Changes to a minibinder against a helix-turn-helix domain

The target is a helix-turn-helix domain from Flavonifractor plautii.

Target sequence: MADYPKQLRERITKFREQKGVSESRMSRELGQSKCYLQQISSGKTLPSMGAFFRICEYLETLPIEFFWDDGIDSIYMHELLGRVKSMTKEDADYLLMSAKYLSGRGYTSKNQI

Starting binder: SREEKKAEIFGKATLEGFFEGLAKLRSKPGENFTDEDIDEFLDDMEEIAKEKYEEGMEELDEEEA

Predicted starting complex, target first:
Amino acid sequence: MADYPKQLRERITKFREQKGVSESRMSRELGQSKCYLQQISSGKTLPSMGAFFRICEYLETLPIEFFWDDGIDSIYMHELLGRVKSMTKEDADYLLMSAKYLSGRGYTSKNQI
Amino acid sequence: SREEKKAEIFGKATLEGFFEGLAKLRSKPGENFTDEDIDEFLDDMEEIAKEKYEEGMEELDEEEA
């Protein structure tokens, strides 16, 4: 079972650190209070859906990168998804369908809800 | 707990927005993606995710009412 609140917070921190910006600087550049990112990373709040998409724009990530299945290295998937723009639509469709299948393996667990 | 249910709804809405947005992108004419196609995909994904999140939260509120 995915722990999306924890996963979301950890991946926000990961991408922020990769960008090389502090929590307070990122909060300010997003137009939020100085403690905004710290409250998210400490587990006190979740961003609203709209704020989440602004965070994705700031970090230059796709929203799906925060909820991608643990079974595949997110760096590999980020590289593959980044190449979609240079593919034909048919080829990109095969790539994305394969990624969905691999990340969602376990047919029985999907049917037991 | 309500926090766990909200986070589940949030994640599901984001994933649904992605796949429904992708389906719309796939249906567009042409062999290659344009910059405009990608911009529209990003906007569609967000709009759909917001709608799905609101729907899920309404259902949760009704269950807890």
């Amino acid at each position: 079972m995915a722990d999306y609140p924890k996963q979301l917070r950890e991946r926000i921190t990961k991408f922020r650190e990769q960008k090389g910006v502090s929590e307070s600087r990122m909060s300010r550049e997003l137009g939020q209070s100085k403690c905004y990112l710290q409250q998210i990373s400490s587990g006190k709040t979740l961003p609203s859906m709209g704020a989440f998409f602004r965070i994705c724009e700031y970090l230059e990530t796709l929203p799906i990168e925060f909820f991608w299945d643990d079974g595949i290295d997110s760096i590999y998937m980020h590289e593959l998804l980044g190449r979609v723009k240079s593919m034909t639509k048919e080829d990109a469709d095969y790539l994305l369908m394969s990624a969905k299948y691999l990340s969602g393996r376990g047919y029985t667990s999907k049917n037991q809800i | 707990s309500r926090e766990e249910k909200k986070a589940e709804i949030f994640g599901k809405a984001t994933l649904e927005g992605f796949f429904e947005g992708l389906a719309k992108l796939r249906s567009k004419p042409g062999e290659n993606f344009t910059d405009e196609d990608i911009d529209e995909f990003l906007d569609d994904m967000e709009e759909i995710a917001k709608e799905k999140y609101e729907e899920g939260m309404e259902e949760l509120d009704e269950e807890e009412a």

All structures and binding outcomes here come from prediction, and none is measured.

Round 1. The binder changes F to M at position 10, in helix 1, and N to K at loop position 32. The start has no reliable pose, so neither has contacts to report. This pair vs. the start: predicted stronger, and it becomes the parent. M10 rests against target M49, F52 and F67, while K32 finds no lasting partner. Flexible methionine may fit this hydrophobic patch better than a rigid ring, though neither change is tested alone.

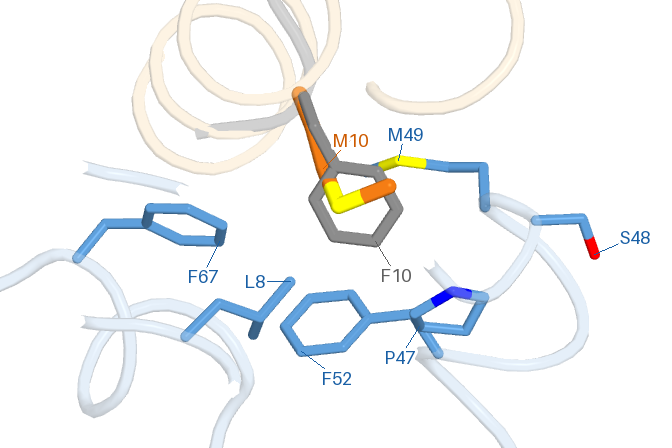
F to M at position 10 near target M49, F52 and F67, with the old side chain gray, the new one orange and target residues blue. Dashes in these pictures mark polar contacts in a single prediction; the description keeps to bonds found in a majority of the models.

Round 2. E to N at position 3, in helix 1, replaces a glutamate that touches target L46 and forms a salt bridge with target R9. After this change, predicted affinity is about the same, and the parent stays. N3 keeps the L46 contact without the bridge, which therefore seems to contribute little.

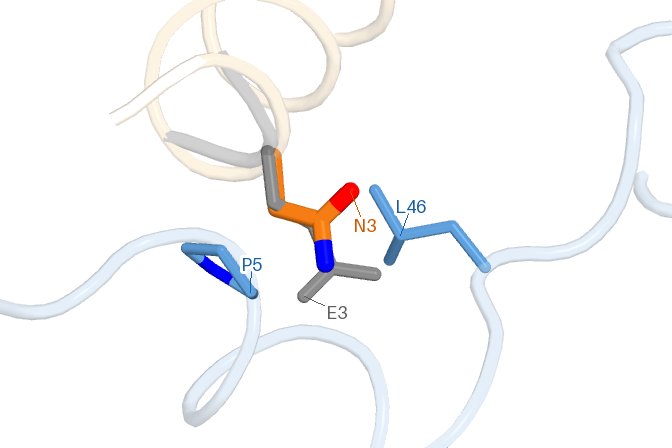
E to N at position 3, with target P5 and L46.

Round 3. G to A at position 11, in helix 1, adds a methyl group where glycine only grazes target F67. The binder is now predicted to bind more readily, and A11 is kept. It packs against target Y4 and F67. Binder F18 gains target A99 and F19 gains target W68, while M10 loses F67. Alanine probably fills a small gap and steadies the helix.

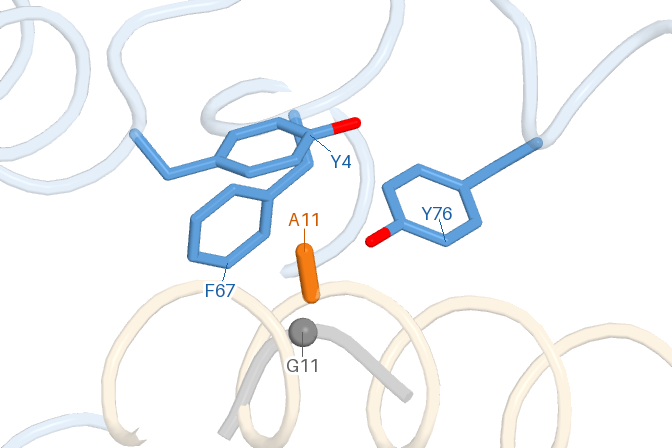
G to A at position 11, with target Y4, F67 and Y76.

Round 4. Helix 2 takes I to Y at position 38 and E to I at position 46. I38 lies against target L102 and R105. E46 touches target F53, pairs with R54 and hydrogen-bonds to Y107. These changes vs. the parent: predicted much weaker, and both are dropped. The binder repositions, with Y38 just brushing target L62 and I46 keeping only F53. Losing the polar links may hurt, but so may the helix 1 contacts lost in the move.

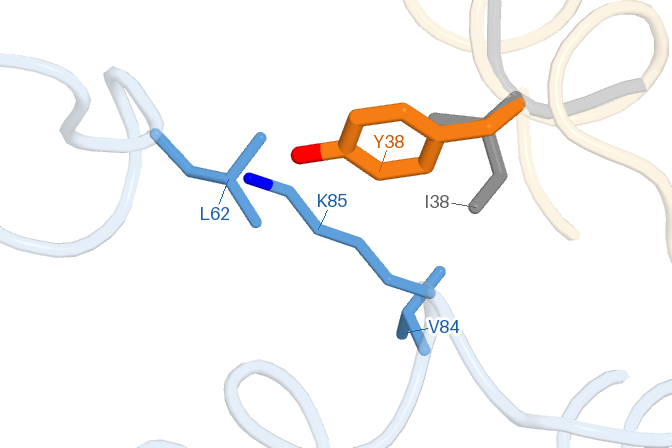
I to Y at position 38, with target L62, V84 and K85.

Round 5. I to T at position 38 puts a smaller, polar residue in place of the one touching target L102 and R105. Afterward, computed affinity is essentially unchanged, and the parent stays. T38 retains R105 alone, suggesting that the L102 contact is dispensable.

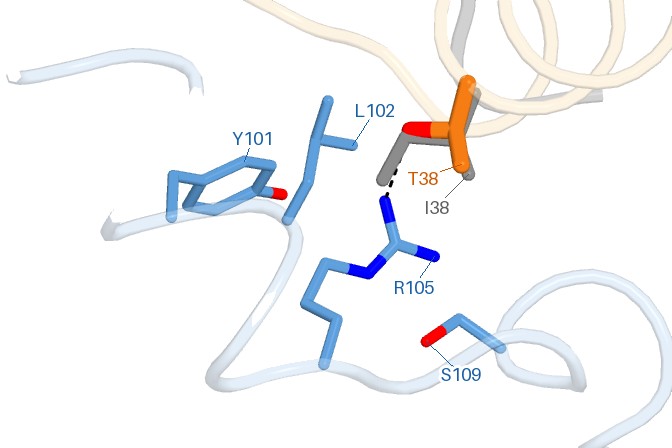
I to T at position 38, with target L102 and R105.

Round 6. I to V at position 38 comes with E to M at position 46, replacing the residues that meet target L102 and R105, and F53, R54 and Y107, respectively. The binder is now expected to bind far less readily, and neither is kept. In an altered pose, V38 has no regular partner, M46 touches only F53, and binder D35 loses its salt bridge to R105. Since similarly sized threonine is tolerated at 38, suspicion falls on losing E46, without proof.

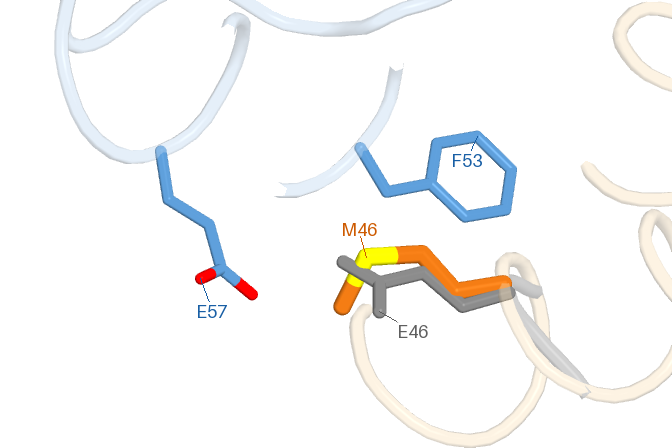
E to M at position 46, with target F53 and E57.

Round 7. E to R at position 8 reverses the charge of a helix 1 residue resting on target Y4. R8 vs. the parent: equivalent in the prediction, so E8 stays. Arginine touches Y4 too, so the contact probably depends on the side chain's carbon stem more than its charge.

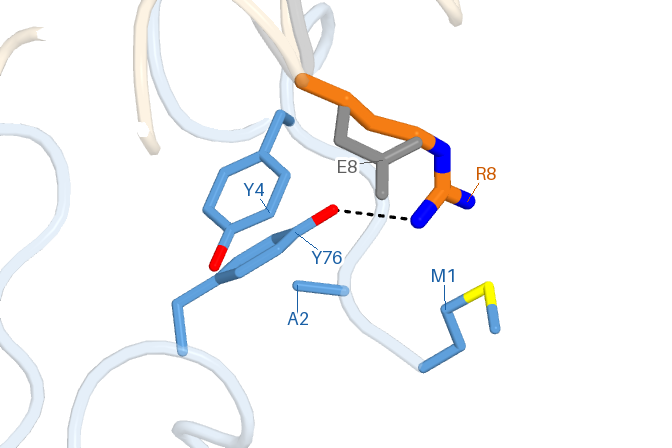
E to R at position 8, with target Y4 and Y76.

Round 8. The changes are M to F at position 10 and A to W at position 11. M10 sits against target M49 and F52, and A11 against Y4 and F67. After both, predicted affinity is far lower, and the parent stays. No dependable pose emerges. Neighboring aromatic rings plausibly crowd this face of helix 1, though their effects cannot be separated.

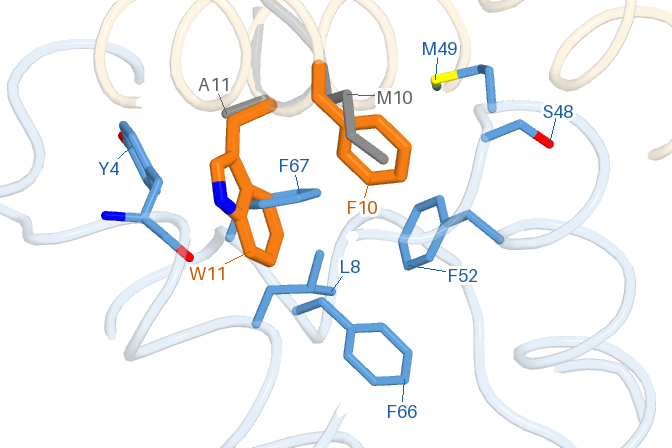
M to F at position 10 and A to W at position 11, with target Y4, M49, F52 and F67.

Round 9. The binder takes M to G at position 10, F to L at position 18 in helix 1, and P to N at loop position 29. M10 contacts target M49 and F52, F18 contacts I64 and A99, and P29 has no consistent partner. It is now predicted to bind much less readily, and all are discarded. Its placement becomes uncertain. Shrinking both hydrophobic residues likely leaves gaps, and glycine may also loosen the helix.

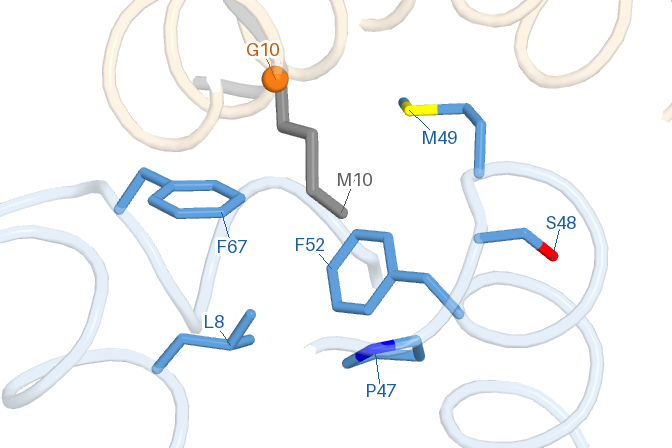
M to G at position 10, with target M49, F52 and F67.

Round 10. M to L at position 10 accompanies L to S at position 42, in helix 2. The old residues touch target M49 and F52, and target Y107, respectively. This pair vs. the parent: predicted much weaker, and it is set aside. The model cannot dock it with confidence. Branched leucine may fit worse than methionine, or serine may weaken helix 2.

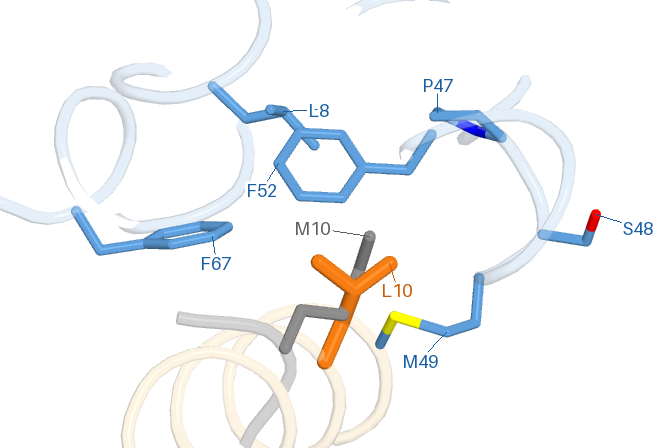
M to L at position 10, with target L8, M49 and F52.

Round 11. Helix 1 takes A to I at position 7, F to Y at position 18 and F to L at position 19. A7 meets target Y4 and P5, F18 meets I64 and A99, and F19 meets W68 and L80. After these changes, modelled affinity is far lower, and the parent stays. There is no trustworthy pose. Extra bulk at 7, a hydroxyl among nonpolar groups at 18, or the lost ring at 19 could each be responsible.

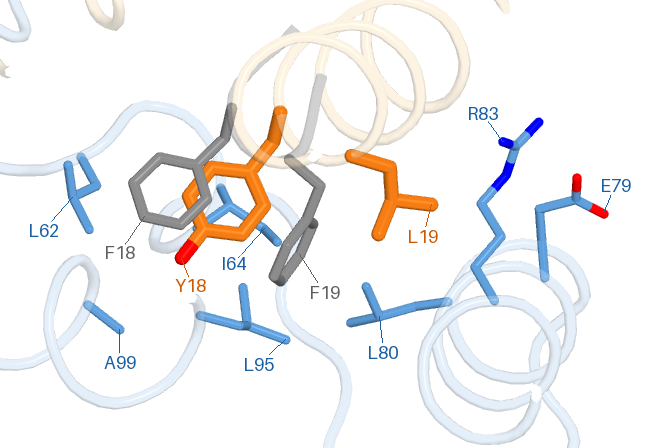
F to Y at position 18 and F to L at position 19, with target I64, L80 and A99.

Round 12. F to A at loop position 33 joins L to K at position 42 and K to Q at position 50, both in helix 2. F33 skims target Y94 and S98, L42 touches Y107, and K50 lies on F53 near the like-charged R54. The binder is predicted to bind about as before, so none is kept. It settles differently, with A33 grazing target M87, K42 unengaged and Q50 lightly touching M49, G50 and F53. Relief of charge repulsion might offset the lost packing.

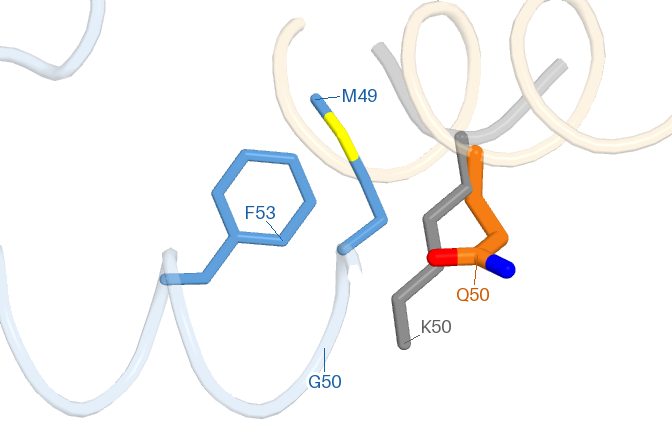
K to Q at position 50, with target M49, G50 and F53.

Round 13. K to M at position 50 replaces the same lysine, on target F53 and near R54. M50 vs. the parent: predicted stronger, and it carries forward. Methionine packs against both target M49 and F53. It removes the positive charge, as glutamine does, but also offers a nonpolar tip, which probably suits this patch better.

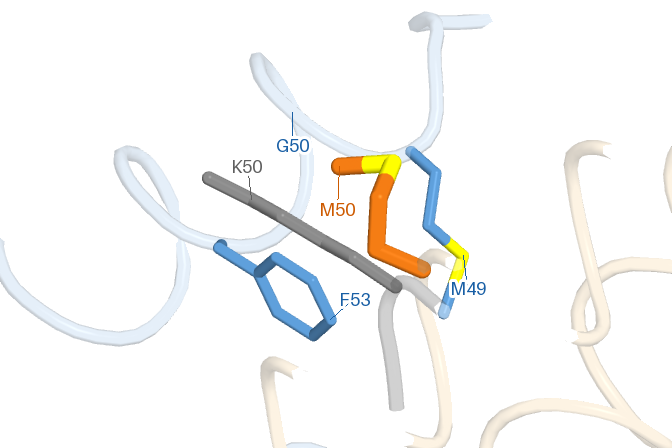
K to M at position 50, with target M49, G50 and F53.

Round 14. I to F at position 38 enlarges a residue that now touches only target L102. After this change, predicted affinity is about the same, and I38 stays. The pose moves and F38 makes no persistent contact, consistent with a minor role for this position.

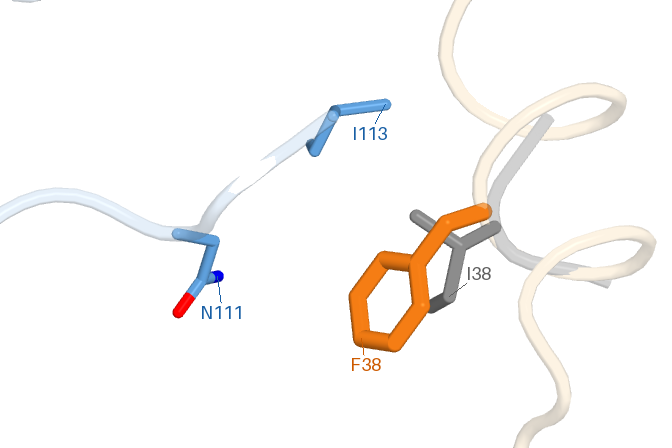
I to F at position 38, with target N111 and I113.

Round 15. The changes are K to E at position 6 and L to K at position 15, both in helix 1, plus E to I at position 46. K6 touches target L46, and L15 touches I64 and Y76. E46 lies on F53, here near the like-charged E57 and without its R54 bridge. The binder is expected to bind much as before, and the parent stays. In a shifted pose, E6 keeps L46, I46 keeps F53, and K15 hydrogen-bonds to target Y4 while lying along I64 and F67. E46 thus seems replaceable in this setting, unless the other changes compensate.

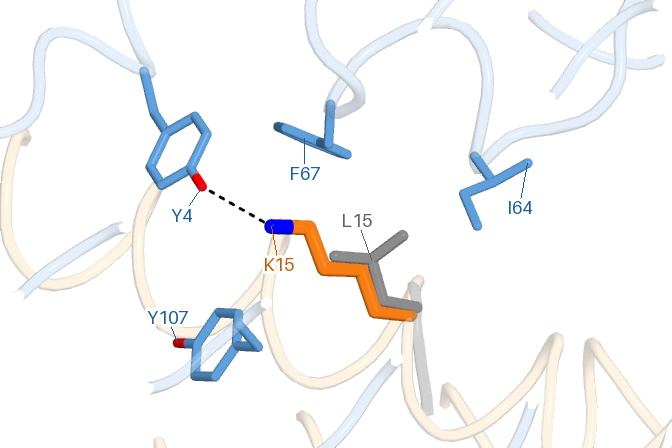
L to K at position 15, with target Y4, I64 and F67.

Round 16. T to M at position 14 lengthens a helix 1 residue nestled among target P63, I64 and F67. M14 vs. the parent: predicted much weaker, so T14 stays. This change alone leaves the binder without a credible pose. The site probably has room for a compact side chain but not a long one.

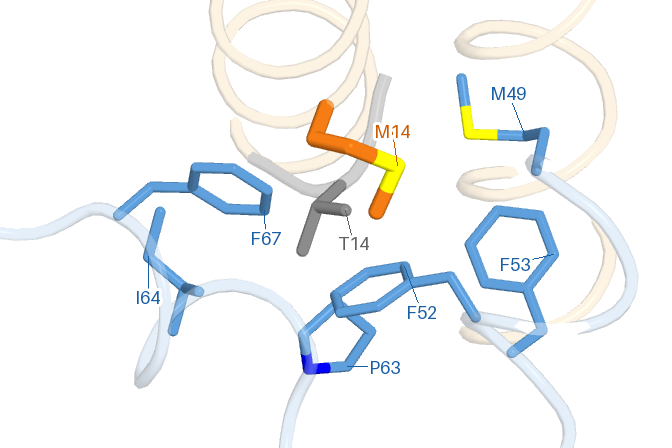
T to M at position 14, with target P63, I64 and F67.

Round 17. M to F at position 10 and A to G at position 11 restore the starting residues, replacing those against target M49 and F52, and Y4 and F67. After this reversal, predicted affinity is far lower, and the parent stays. No settled pose is found. G11 supports a pose alongside M10 in round 1, so F10 is the likelier obstacle.

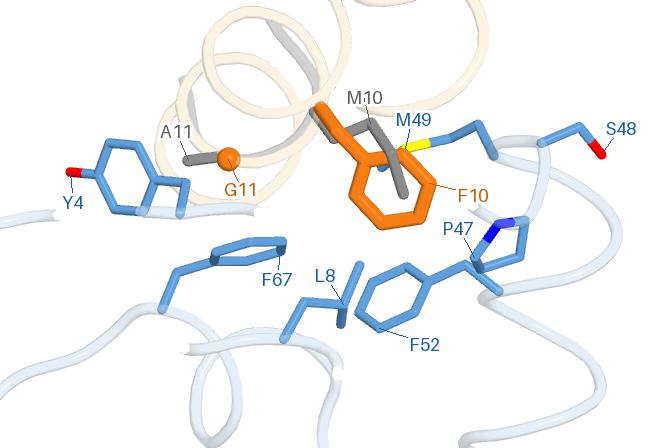
M to F at position 10 and A to G at position 11, with target Y4, M49, F52 and F67.

Round 18. The binder takes E to L at position 3 and K to R at position 12, in helix 1, and E to T at loop position 31. E3 touches target P5 and L46 and pairs with R9, K12 rests on Y76, and E31 has no stable contact. It is now predicted to bind more readily, and all are kept. L3 covers P5 and L46, R12 brushes target G106 and Y107, and T31 brushes K89. The pose adjusts, bringing binder F18 and F19 onto target L95, and L22 onto L96. This added hydrophobic packing may explain the gain, which cannot be assigned to one change.

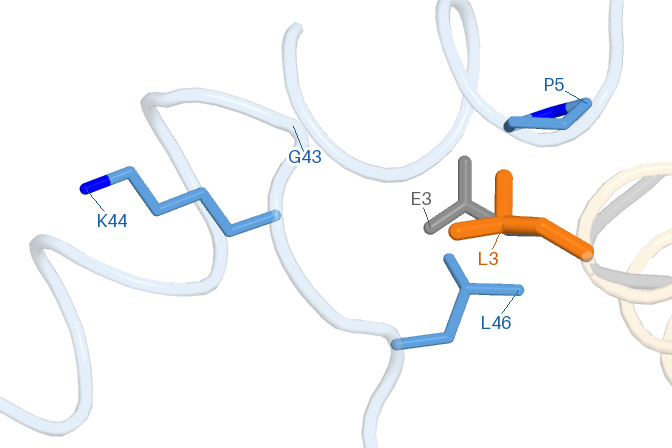
E to L at position 3, with target P5, K44 and L46.

The round 18 design is the best overall, with a confidently modelled interface and far stronger predicted binding than the start.

Final binder: SRLEKKAEIMARATLEGFFEGLAKLRSKPGTKFTDEDIDEFLDDMEEIAMEKYEEGMEELDEEEA

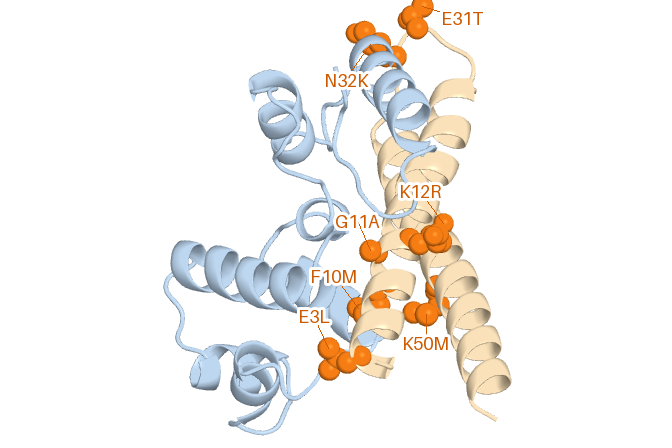
The final complex, with the target pale blue, the binder pale orange and side chains that differ from the start as orange spheres.

For this target, the predictions favor a largely hydrophobic helix 1 face with closely matched side-chain sizes. They favor flexible methionine at binder position 10, against target M49 and F52, alanine at 11, against Y4 and F67, and compact threonine at 14, among P63, I64 and F67. Binder L3 and A7 cover the area around target P5. Further along, F18, F19 and L22 spread over a nonpolar surface that includes target I64, W68, L95 and L96, although none of them is tested alone.

On helix 2, the predictions favor uncharged, hydrophobic methionine at 50, against target M49 and F53. Polar links border the interface: binder E46 pairs with target R54, binder R26 pairs with D93, and the backbone at 28 and 30 hydrogen-bonds to K89. The need for E46 appears to depend on context, and positions 8 and 38 accept some variety.

The predictions disfavor a long side chain at 14, glycine at 11 and lysine at 50, near target R54. Less certainly, because these changes come only in combination, they also disfavor replacing M10, adding bulk at 7 or 11, and altering the phenylalanines at 18 and 19.